Q: What surface of its target, a phage protein, does this nanobody cover?
Target: MDQKQTAMRNKQRERQQRGDDFQAEIRRSWREIPNVWRMRIADGAGATRPGDEIVLTPEVNILAEMKRTESRRFSLDYMRPNQILGLRDFDQIIDRNLGLVFISFLNDSKGLDEAYAFRLITALIHMKKRNVNHIKLEEFQNQTVPCVLLPRLTYHEPSYDLSGVLTCYKSL
Starting nanobody: QVQLVESGGGLVQPGGRLRLSCAASGFTSRIFWMQWYRQSPGTERELVAAISSSGRNIDYGDSVKGRFTISRDNAKTTVYLEMNSLKPEDTATYYCSALDYLSEYWGRGTQVTVSS

The predicted pose of the binder on its target:
């Protein structure tokens, strides 16, 4: 077996594990919020599922997609077409439905560990106006794009404070 | 006016090969994904292959991995599907699809028939 092929497979496993970790951290975070009903959307054959999780709360219904990157930007290339369409279509059914992306910027070698939630439709409009396929980390940090900071909680198992999603969703 | 025009379909024997083309025109905004779907009568439309605008992100349906290759010509907004080792199960209408920021566009389809 070619050493380059083995190295590429190992890097792909690490990226998958990092994404799985973020999904688990977000799922754990919802346990700390009362009156939340949620269901994971199981992986199907091919790229057909509309998102990772459905979350129902008294305030809002969420179709959530979780992404993790080592880079300093969210790229629309991280989203498969059925995820984009799924979140968009869910968001457009009724006013209380939101298609949200939870993005983790995690790069240990550069001391980067930040996470945000944003509404996909708002982000698409933002990127379209600027004719770009990405949103830079500093645009999340300075709120140039509507988003909610997800503070990390570490005193037990790793998780996030998701309360801002429920208190600030109207600004998304 | 947005148009997606497929070409290259036809009749081919099992084990044969075909190359499908999809030319995109009339877009005023960026196209982020171009895709091939296929559908046989009585079935749901299924993803065959997808390629991002950068060309760096590629997906294949499980049934075509290793046999089909998607590529794109960034200069002409054209996407290709190289189909090798064709099987009777690959018989379908093949549709080109494009996704800009908010809108999904579809071509009219091209027929591929794999029969001895």
């Amino acid at each position: 077996m070619d050493q380059k092929q083995t190295a590429m497979r190992n890097k792909q496993r690490e990226r998958q594990q990092r994404g799985d970790d973020f999904q688990a951290e977000i799922r754990r975070s919802w346990r700390e919020i009362p009156n939340v009903w949620r269901m994971r959307i199981a992986d199907g054959a091919g790229a057909t599922r509309p998102g990772d999780e459905i979350v129902l709360t008294p305030e809002v219904n969420i179709l959530a997609e979780m992404k993790r990157t080592e880079s300093r930007r969210f790229s629309l290339d991280y989203m498969r077409p059925n995820q984009i369409l799924g979140l968009r279509d869910f968001d457009q059914i009724i006013d209380r439905n939101l298609g949200l992306v939870f993005i983790s910027f995690l790069n240990d070698s550069k001391g980067l560990d930040e996470a945000y939630a944003f509404r996909l439709i708002t982000a698409l409009i933002h990127m379209k106006k600027r004719n770009v396929n990405h949103i830079k980390l500093e645009e999340f940090q300075n709120q140039t794009v509507p988003c909610v900071l997800l503070p990390r909680l570490t005193y037990h198992e790793p998780s996030y404070d998701l309360s801002g999603v429920l208190t600030c969703y109207k600004s998304l | 006016q947005v148009q997606l025009v497929e070409s290259g379909g036809g009749l081919v024997q099992p084990g044969g090969r075909l190359r499908l083309s999809c030319a995109a025109s009339g877009f005023t905004s960026r196209i982020f994904w171009m895709q091939w779907y296929r559908q046989s009568p009585g079935t749901e439309r299924e993803l065959v292959a997808a390629i991002s605008s950068s060309g760096r992100n590629i997906d294949y349906g499980d049934s075509v991995k290793g046999r089909f290759t998607i590529s794109r010509d960034n200069a002409k907004t054209t996407v290709y599907l190289e189909m090798n080792s064709l099987k009777p199960e690959d018989t379908a209408t093949y549709y080109c699809s494009a996704l800009d920021y908010l809108s999904e566009y579809w071509g009219r389809g091209t027929q591929v028939t794999v029969s001895s």

A: A mostly helical patch running from Leu76 to Arg88 and from Ile121 to Asn133. Numbering is sequential along each chain, not by an antibody scheme, and every replacement is in the binder. All structures and outcomes here are model predictions, untested by experiment.

Q: Binder Ser52 grazes target Asp77, and Glu104 rests on target Leu85. Binder Tyr101 packs against target Leu76, Met127 and Lys128 and hydrogen-bonds to the Met127 and Val132 backbones. Is S52Y/Y101P/E104D stronger or weaker than the start?

A: Much weaker, by prediction. Tyr52 gains hydrogen bonds and Asp104 pairs with target Arg88, but Pro101 loses both backbone bonds, which may outweigh those gains.

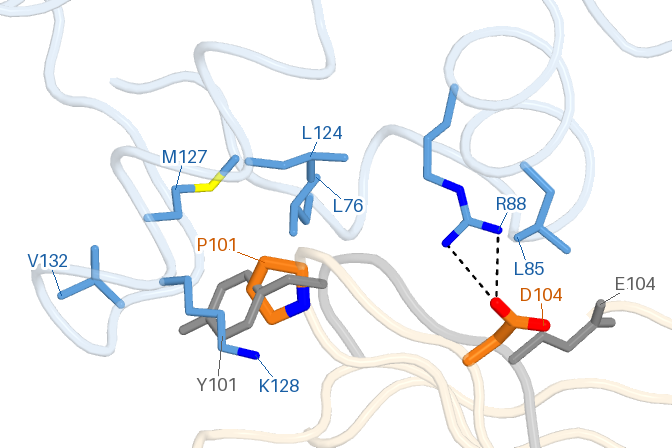
Y101P/E104D beside target Leu85, Arg88 and Met127, with old side chains gray, new ones orange and target residues blue. Each close-up shows one of several predicted models, with close polar atoms joined by dashes; a bond that most other predictions lack is treated as absent in the text.

Q: Binder Asn57 bonds to target Asp77's backbone, while Leu102 packs on target Leu124 and bonds to Arg88 through its backbone. Which way does N57R/Y101K/L102D, also replacing Tyr101, shift affinity?

A: Sharply downward in the model, with no reliable placement. Charges facing a largely nonpolar patch may be responsible.

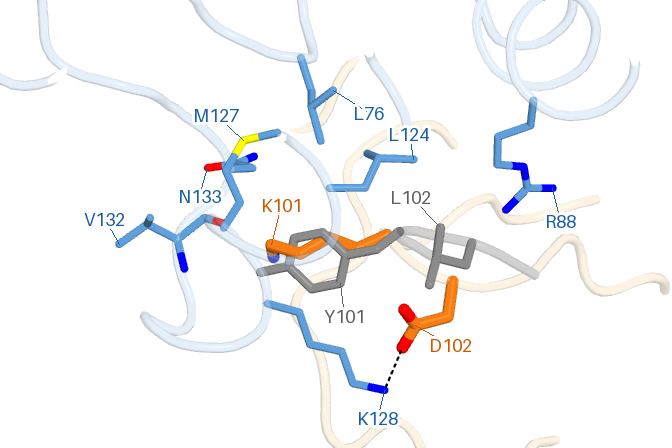
Y101K/L102D near target Arg88, Leu124 and Met127.

Q: Binder Phe32 lies against target Leu76 and Asn133, and Tyr101 shares Leu76. Would F32Y/Y101L hold more firmly?

A: No, far less firmly, the model suggests, and no binding mode is convincing. Leucine is hydrophobic but lacks tyrosine's reach and hydroxyl, though Tyr32 could also contribute.

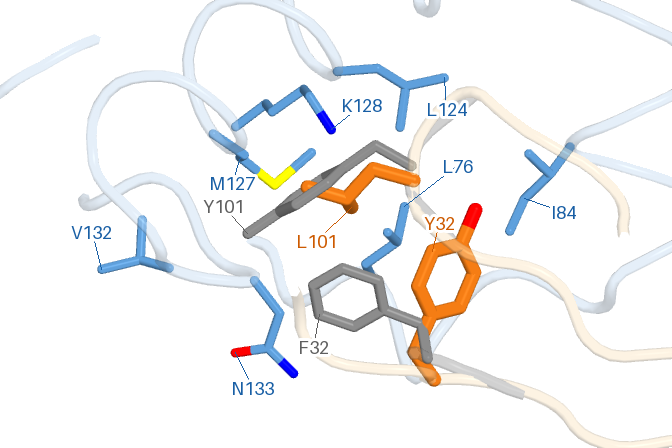
F32Y/Y101L near target Leu76, Met127 and Asn133.

Q: Binder Leu99 sits on target Pro81, Ile84 and Leu85, and Ser103 brushes Arg88. Does L99Y/Y101S/S103G, again removing Tyr101's ring, affect binding?

A: Yes, it is predicted to weaken it greatly, leaving the placement uncertain. Tyr99 may crowd the helix while Ser101 leaves a gap.

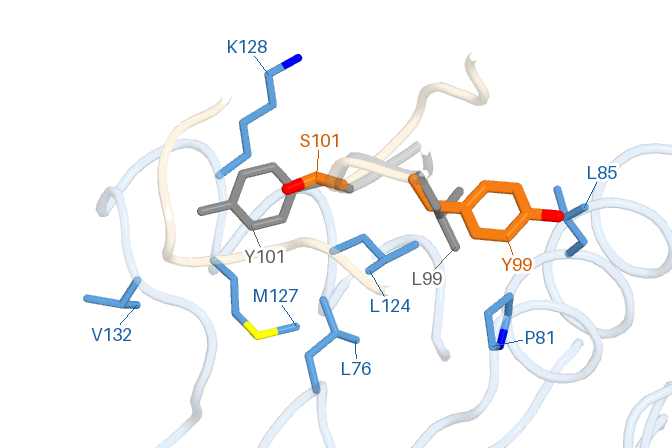
L99Y/Y101S near target Pro81, Leu85 and Met127.

Q: Binder Gln35 touches target Pro81, and Ser53 skims Asp77 and Asn133. With Tyr101 replaced too, does Q35T/S53T/Y101G bind more or less avidly?

A: Far less avidly, as modelled. Thr35 loses Pro81, Thr53 only skims Asp77, and Gly101 hardly meets the target. Losing the tyrosine is the likeliest cause.

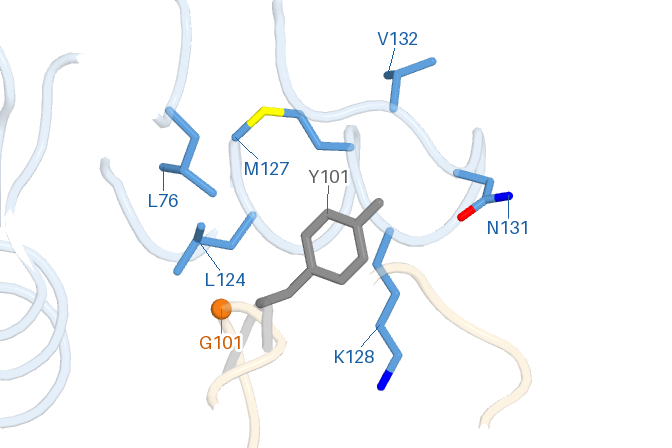
Y101G near target Leu76, Met127 and Val132.

Q: Binder Arg30 lightly touches target Asn131 through Asn133, Ser53 skims Asp77, and Leu102 meets Leu124 and Arg88. Is R30K/S53N/L102G worth it?

A: Not for binding; little change is expected. Lys30 stays marginal and Asn53 makes no lasting contact. Gly102 loses the packing but keeps the Arg88 bond, which needs no side chain.

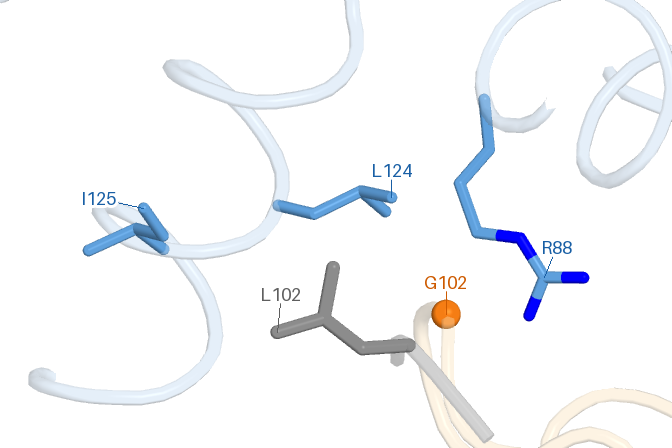
L102G near target Arg88, Leu124 and Ile125.

Q: Is Y101R alone, replacing the ring against target Leu76, Met127 and Lys128, stronger or weaker?

A: Predicted weaker. Arg101 bonds to target Asn131, Asn133 and the Val132 backbone but loses Leu76, and binder Leu102 loses its Arg88 bond. Extra polar contacts apparently cannot replace the ring's fit.

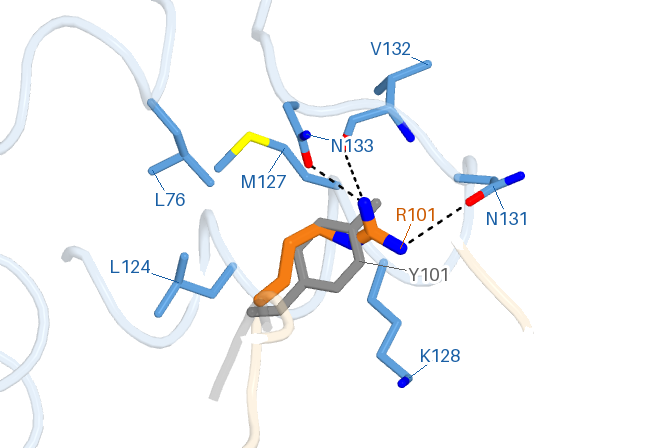
Y101R near target Leu76, Asn131, Val132 and Asn133.

Q: Binder Trp33 covers target Met79, Arg80 and Pro81 and bonds to Met79's backbone. Which way does W33K move affinity?

A: Upward, by prediction, making this the best design so far. Lys33 bonds to the backbones of target Leu76 and Met79 and packs on Pro81 and Ile84. Its amine probably suits those carbonyl oxygens. Binder Ile31 also settles on target Asn131 through Asn133, while Phe32 loses its contacts.

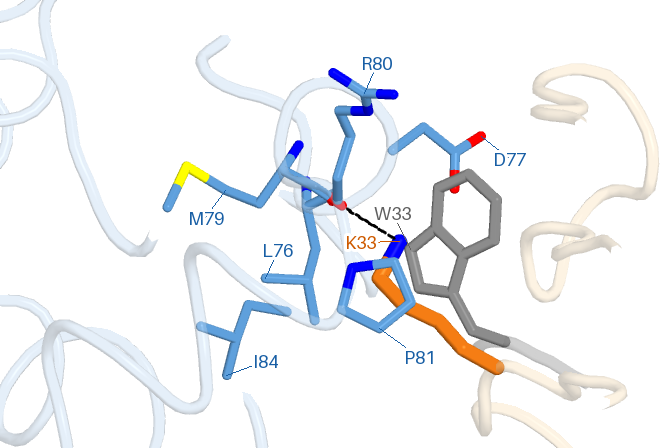
W33K near target Leu76, Met79, Pro81 and Ile84.

Q: In that design, binder Ser54 bonds to target Asp77, Asn57 packs on it and Arg56 grazes it. Would S54L/R56K/N57D grip more firmly?

A: No, far less firmly in the prediction, with no dependable arrangement. Leucine cannot supply serine's hydrogen bond, and Asp57 may repel Asp77.

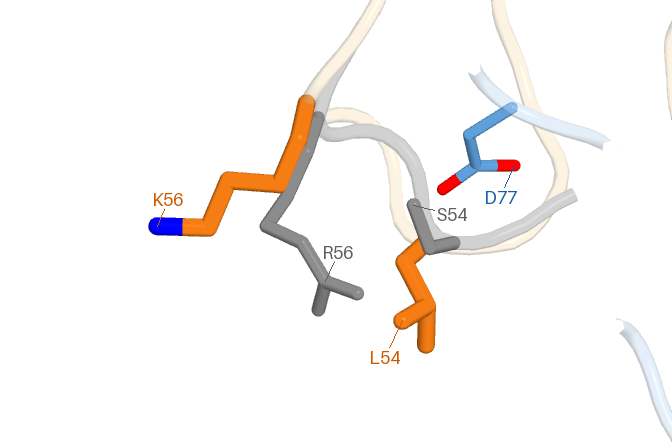
S54L/R56K near target Asp77, with the mutant laid onto the earlier design's pose.

Q: Binder Ser53 skims target Asp77 and Asn133, and Leu99 sits on Pro81, Ile84 and Leu85. Does S53Y/L99R do anything?

A: Yes, computed binding weakens greatly, and the binder finds no clear position. Arginine probably suits that nonpolar helix face poorly, and Tyr53 may be too bulky.

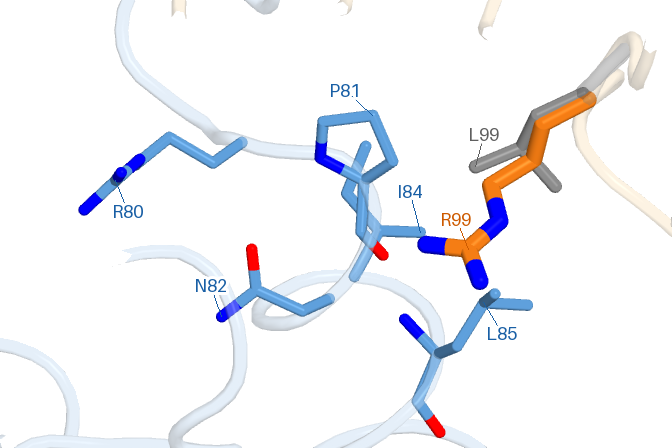
L99R near target Pro81, Ile84 and Leu85, with the mutant laid onto the earlier design's pose.

Q: Binder Ser29 brushes target Asn131, Arg56 brushes Asp77, and Leu99 covers that helix face. Is S29T/R56K/L99P more or less avid?

A: Predicted far less avid, with no trustworthy placement. The first two replacements are conservative, so suspicion falls on proline, which shortens the side chain and constrains CDR3.

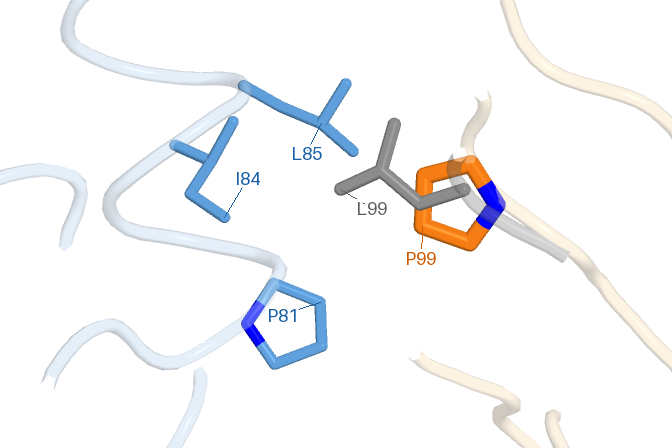
L99P near target Pro81, Ile84 and Leu85, with the mutant laid onto the earlier design's pose.

Q: Binder Arg30 has no lasting target contact in the best design so far. Is R30I worth it?

A: Not for binding; it is predicted to be about level. Ile30 also stays clear of the target, although binder Ser29 and Ser53 gain bonds to target Asn131 and Asp77, respectively.

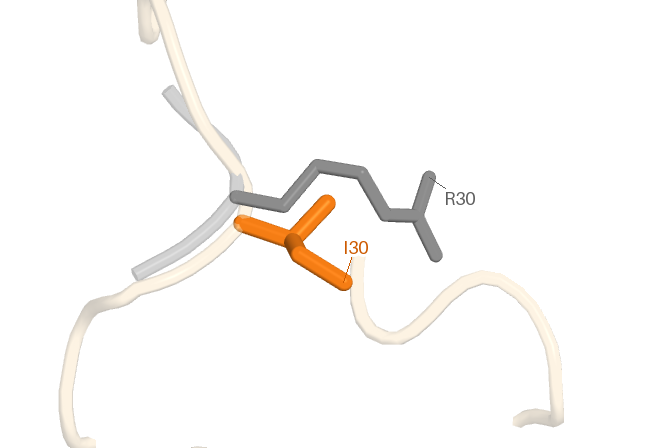
R30I, with no target residue close enough to draw.

Q: Binder Ser53 only skims target Asp77 and Asn133. Is S53H stronger or weaker?

A: Much weaker, the model says. The binder adopts a different pose, where His53 has no stable contact. A ring may fit badly here, though the contacts do not show why.

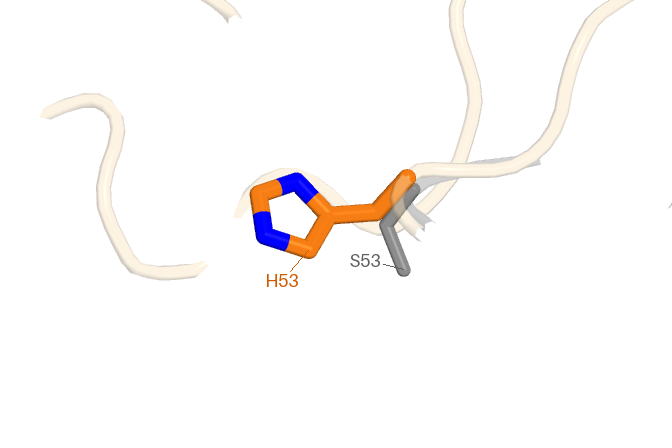
S53H, with the old binder laid onto the new pose and no target residue close enough to draw.

Q: Binder Phe32 now lacks steady contacts, Lys33 bonds to target Leu76 and Met79, and Leu102 meets Arg88 and Leu124. Which way does F32G/K33W/L102F shift affinity?

A: Upward in the model, and it becomes the best design so far. Phe102 keeps the Arg88 bond and spreads across target Ile121, Leu124, Ile125 and Lys128. Trp33 regains its original contacts, and Gly32 makes none. The backbones of binder Ser53 and Ser54 bond to Asp77, while Ile31 lets go. Broader hydrophobic packing plausibly helps, but no replacement is isolated.

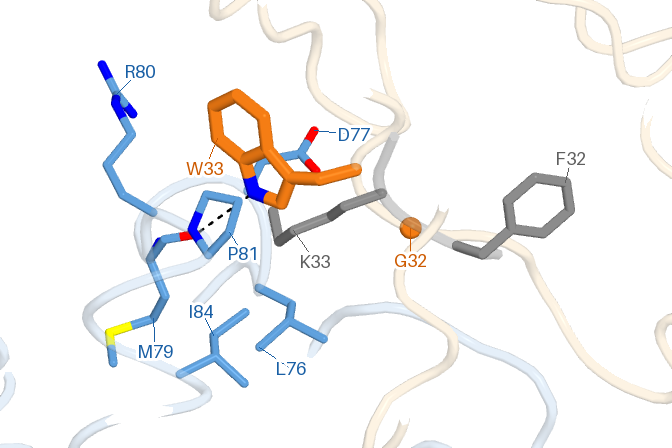
F32G/K33W near target Met79, Arg80 and Pro81.

Q: Binder Ser52 now packs against target Asp77. Would S52H hold more firmly?

A: No, less firmly, by prediction. His52 still touches Asp77, but both neighbouring backbone bonds to it disappear. The larger side chain probably displaces CDR2.

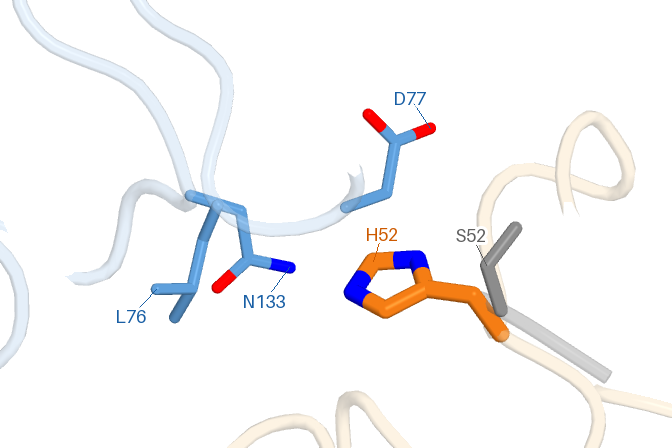
S52H near target Leu76, Asp77 and Asn133.

Q: Binder Arg30 now packs on target Val132 and Asn133, with a backbone bond to Asn131, and Asn57 grazes Asp77 and Arg80. Does R30I/N57I affect binding?

A: Yes, it is predicted to strengthen it, giving the best design so far. Ile30 keeps the backbone bond and packs on Asn131 and Val132. Ile57 packs on Asp77, and binder Ser52 gains a bond to that aspartate. Snugger packing may explain it, but R30I was neutral in an earlier background, and neither replacement can take sole credit.

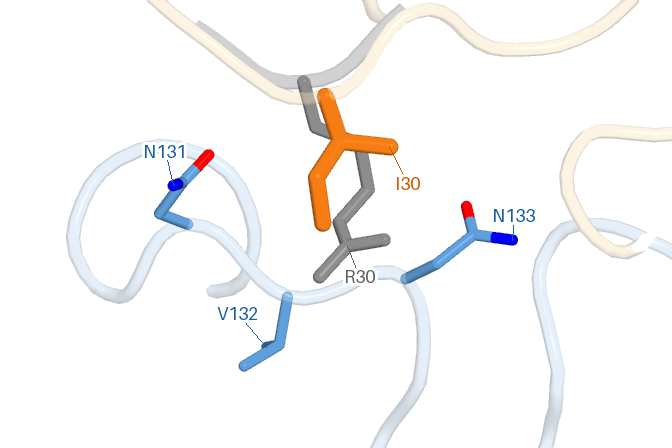
R30I near target Asn131, Val132 and Asn133.

Q: Binder Trp33 covers target Met79 through Pro81, Ser53's backbone bonds to Asp77, and Asp59 forms a salt bridge with Arg80. Is W33H/S53R/D59E more or less avid?

A: Less avid, as computed. The salt bridge and backbone bonds survive, and Arg53 reaches target Asn133. However, His33 no longer packs on Met79 or Arg80, and binder Ser52 loses its Asp77 bond; either loss could matter.

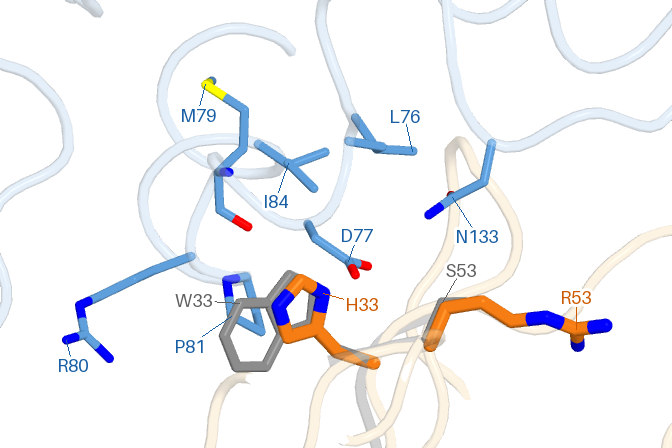
W33H/S53R near target Asp77, Met79, Arg80 and Asn133.

Q: Which design comes out best overall?

A: The one carrying R30I/F32G/N57I/L102F, with Trp33 restored. It is predicted to bind far better than the start, and its interface is modelled with confidence.
Final nanobody: QVQLVESGGGLVQPGGRLRLSCAASGFTSIIGWMQWYRQSPGTERELVAAISSSGRIIDYGDSVKGRFTISRDNAKTTVYLEMNSLKPEDTATYYCSALDYFSEYWGRGTQVTVSS

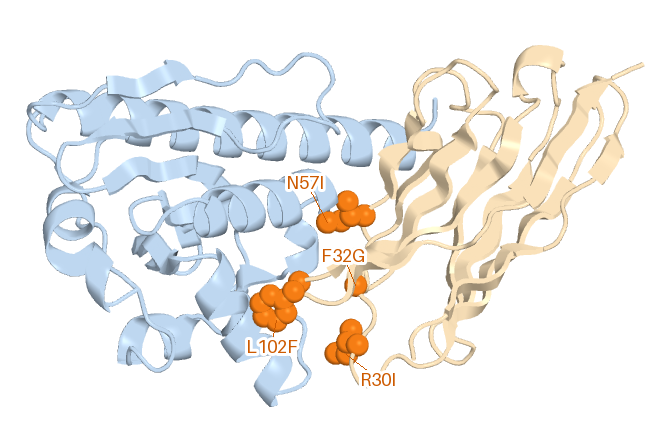
The final complex, with the target pale blue, the binder pale orange and side chains that differ from the start as orange spheres.

Q: What does this target want from a binder?

A: The predictions favor a largely hydrophobic CDR3. Binder Tyr101 packs among target Leu76, Leu124, Met127 and Lys128 and bonds to Val132's backbone, and every mutant replacing it fares worse. Leu99 suits the Pro81, Ile84 and Leu85 face, while Phe102 covers Leu124 and Ile125, although glycine is tolerated there in one combination.

Binder position 33 favors a side chain that bonds to target Met79's backbone while packing on Pro81, as tryptophan and lysine do. Small serines at binder positions 52 to 54 surround target Asp77 with hydrogen bonds, Asp59 pairs with Arg80, and isoleucines at 30 and 57 pack at the edges.

The predictions argue against losing Tyr101 and against rings at 52 or 53. Less certainly, since these come only in combinations, they disfavor tyrosine, arginine or proline at 99 and an acidic side chain at 57, beside target Asp77.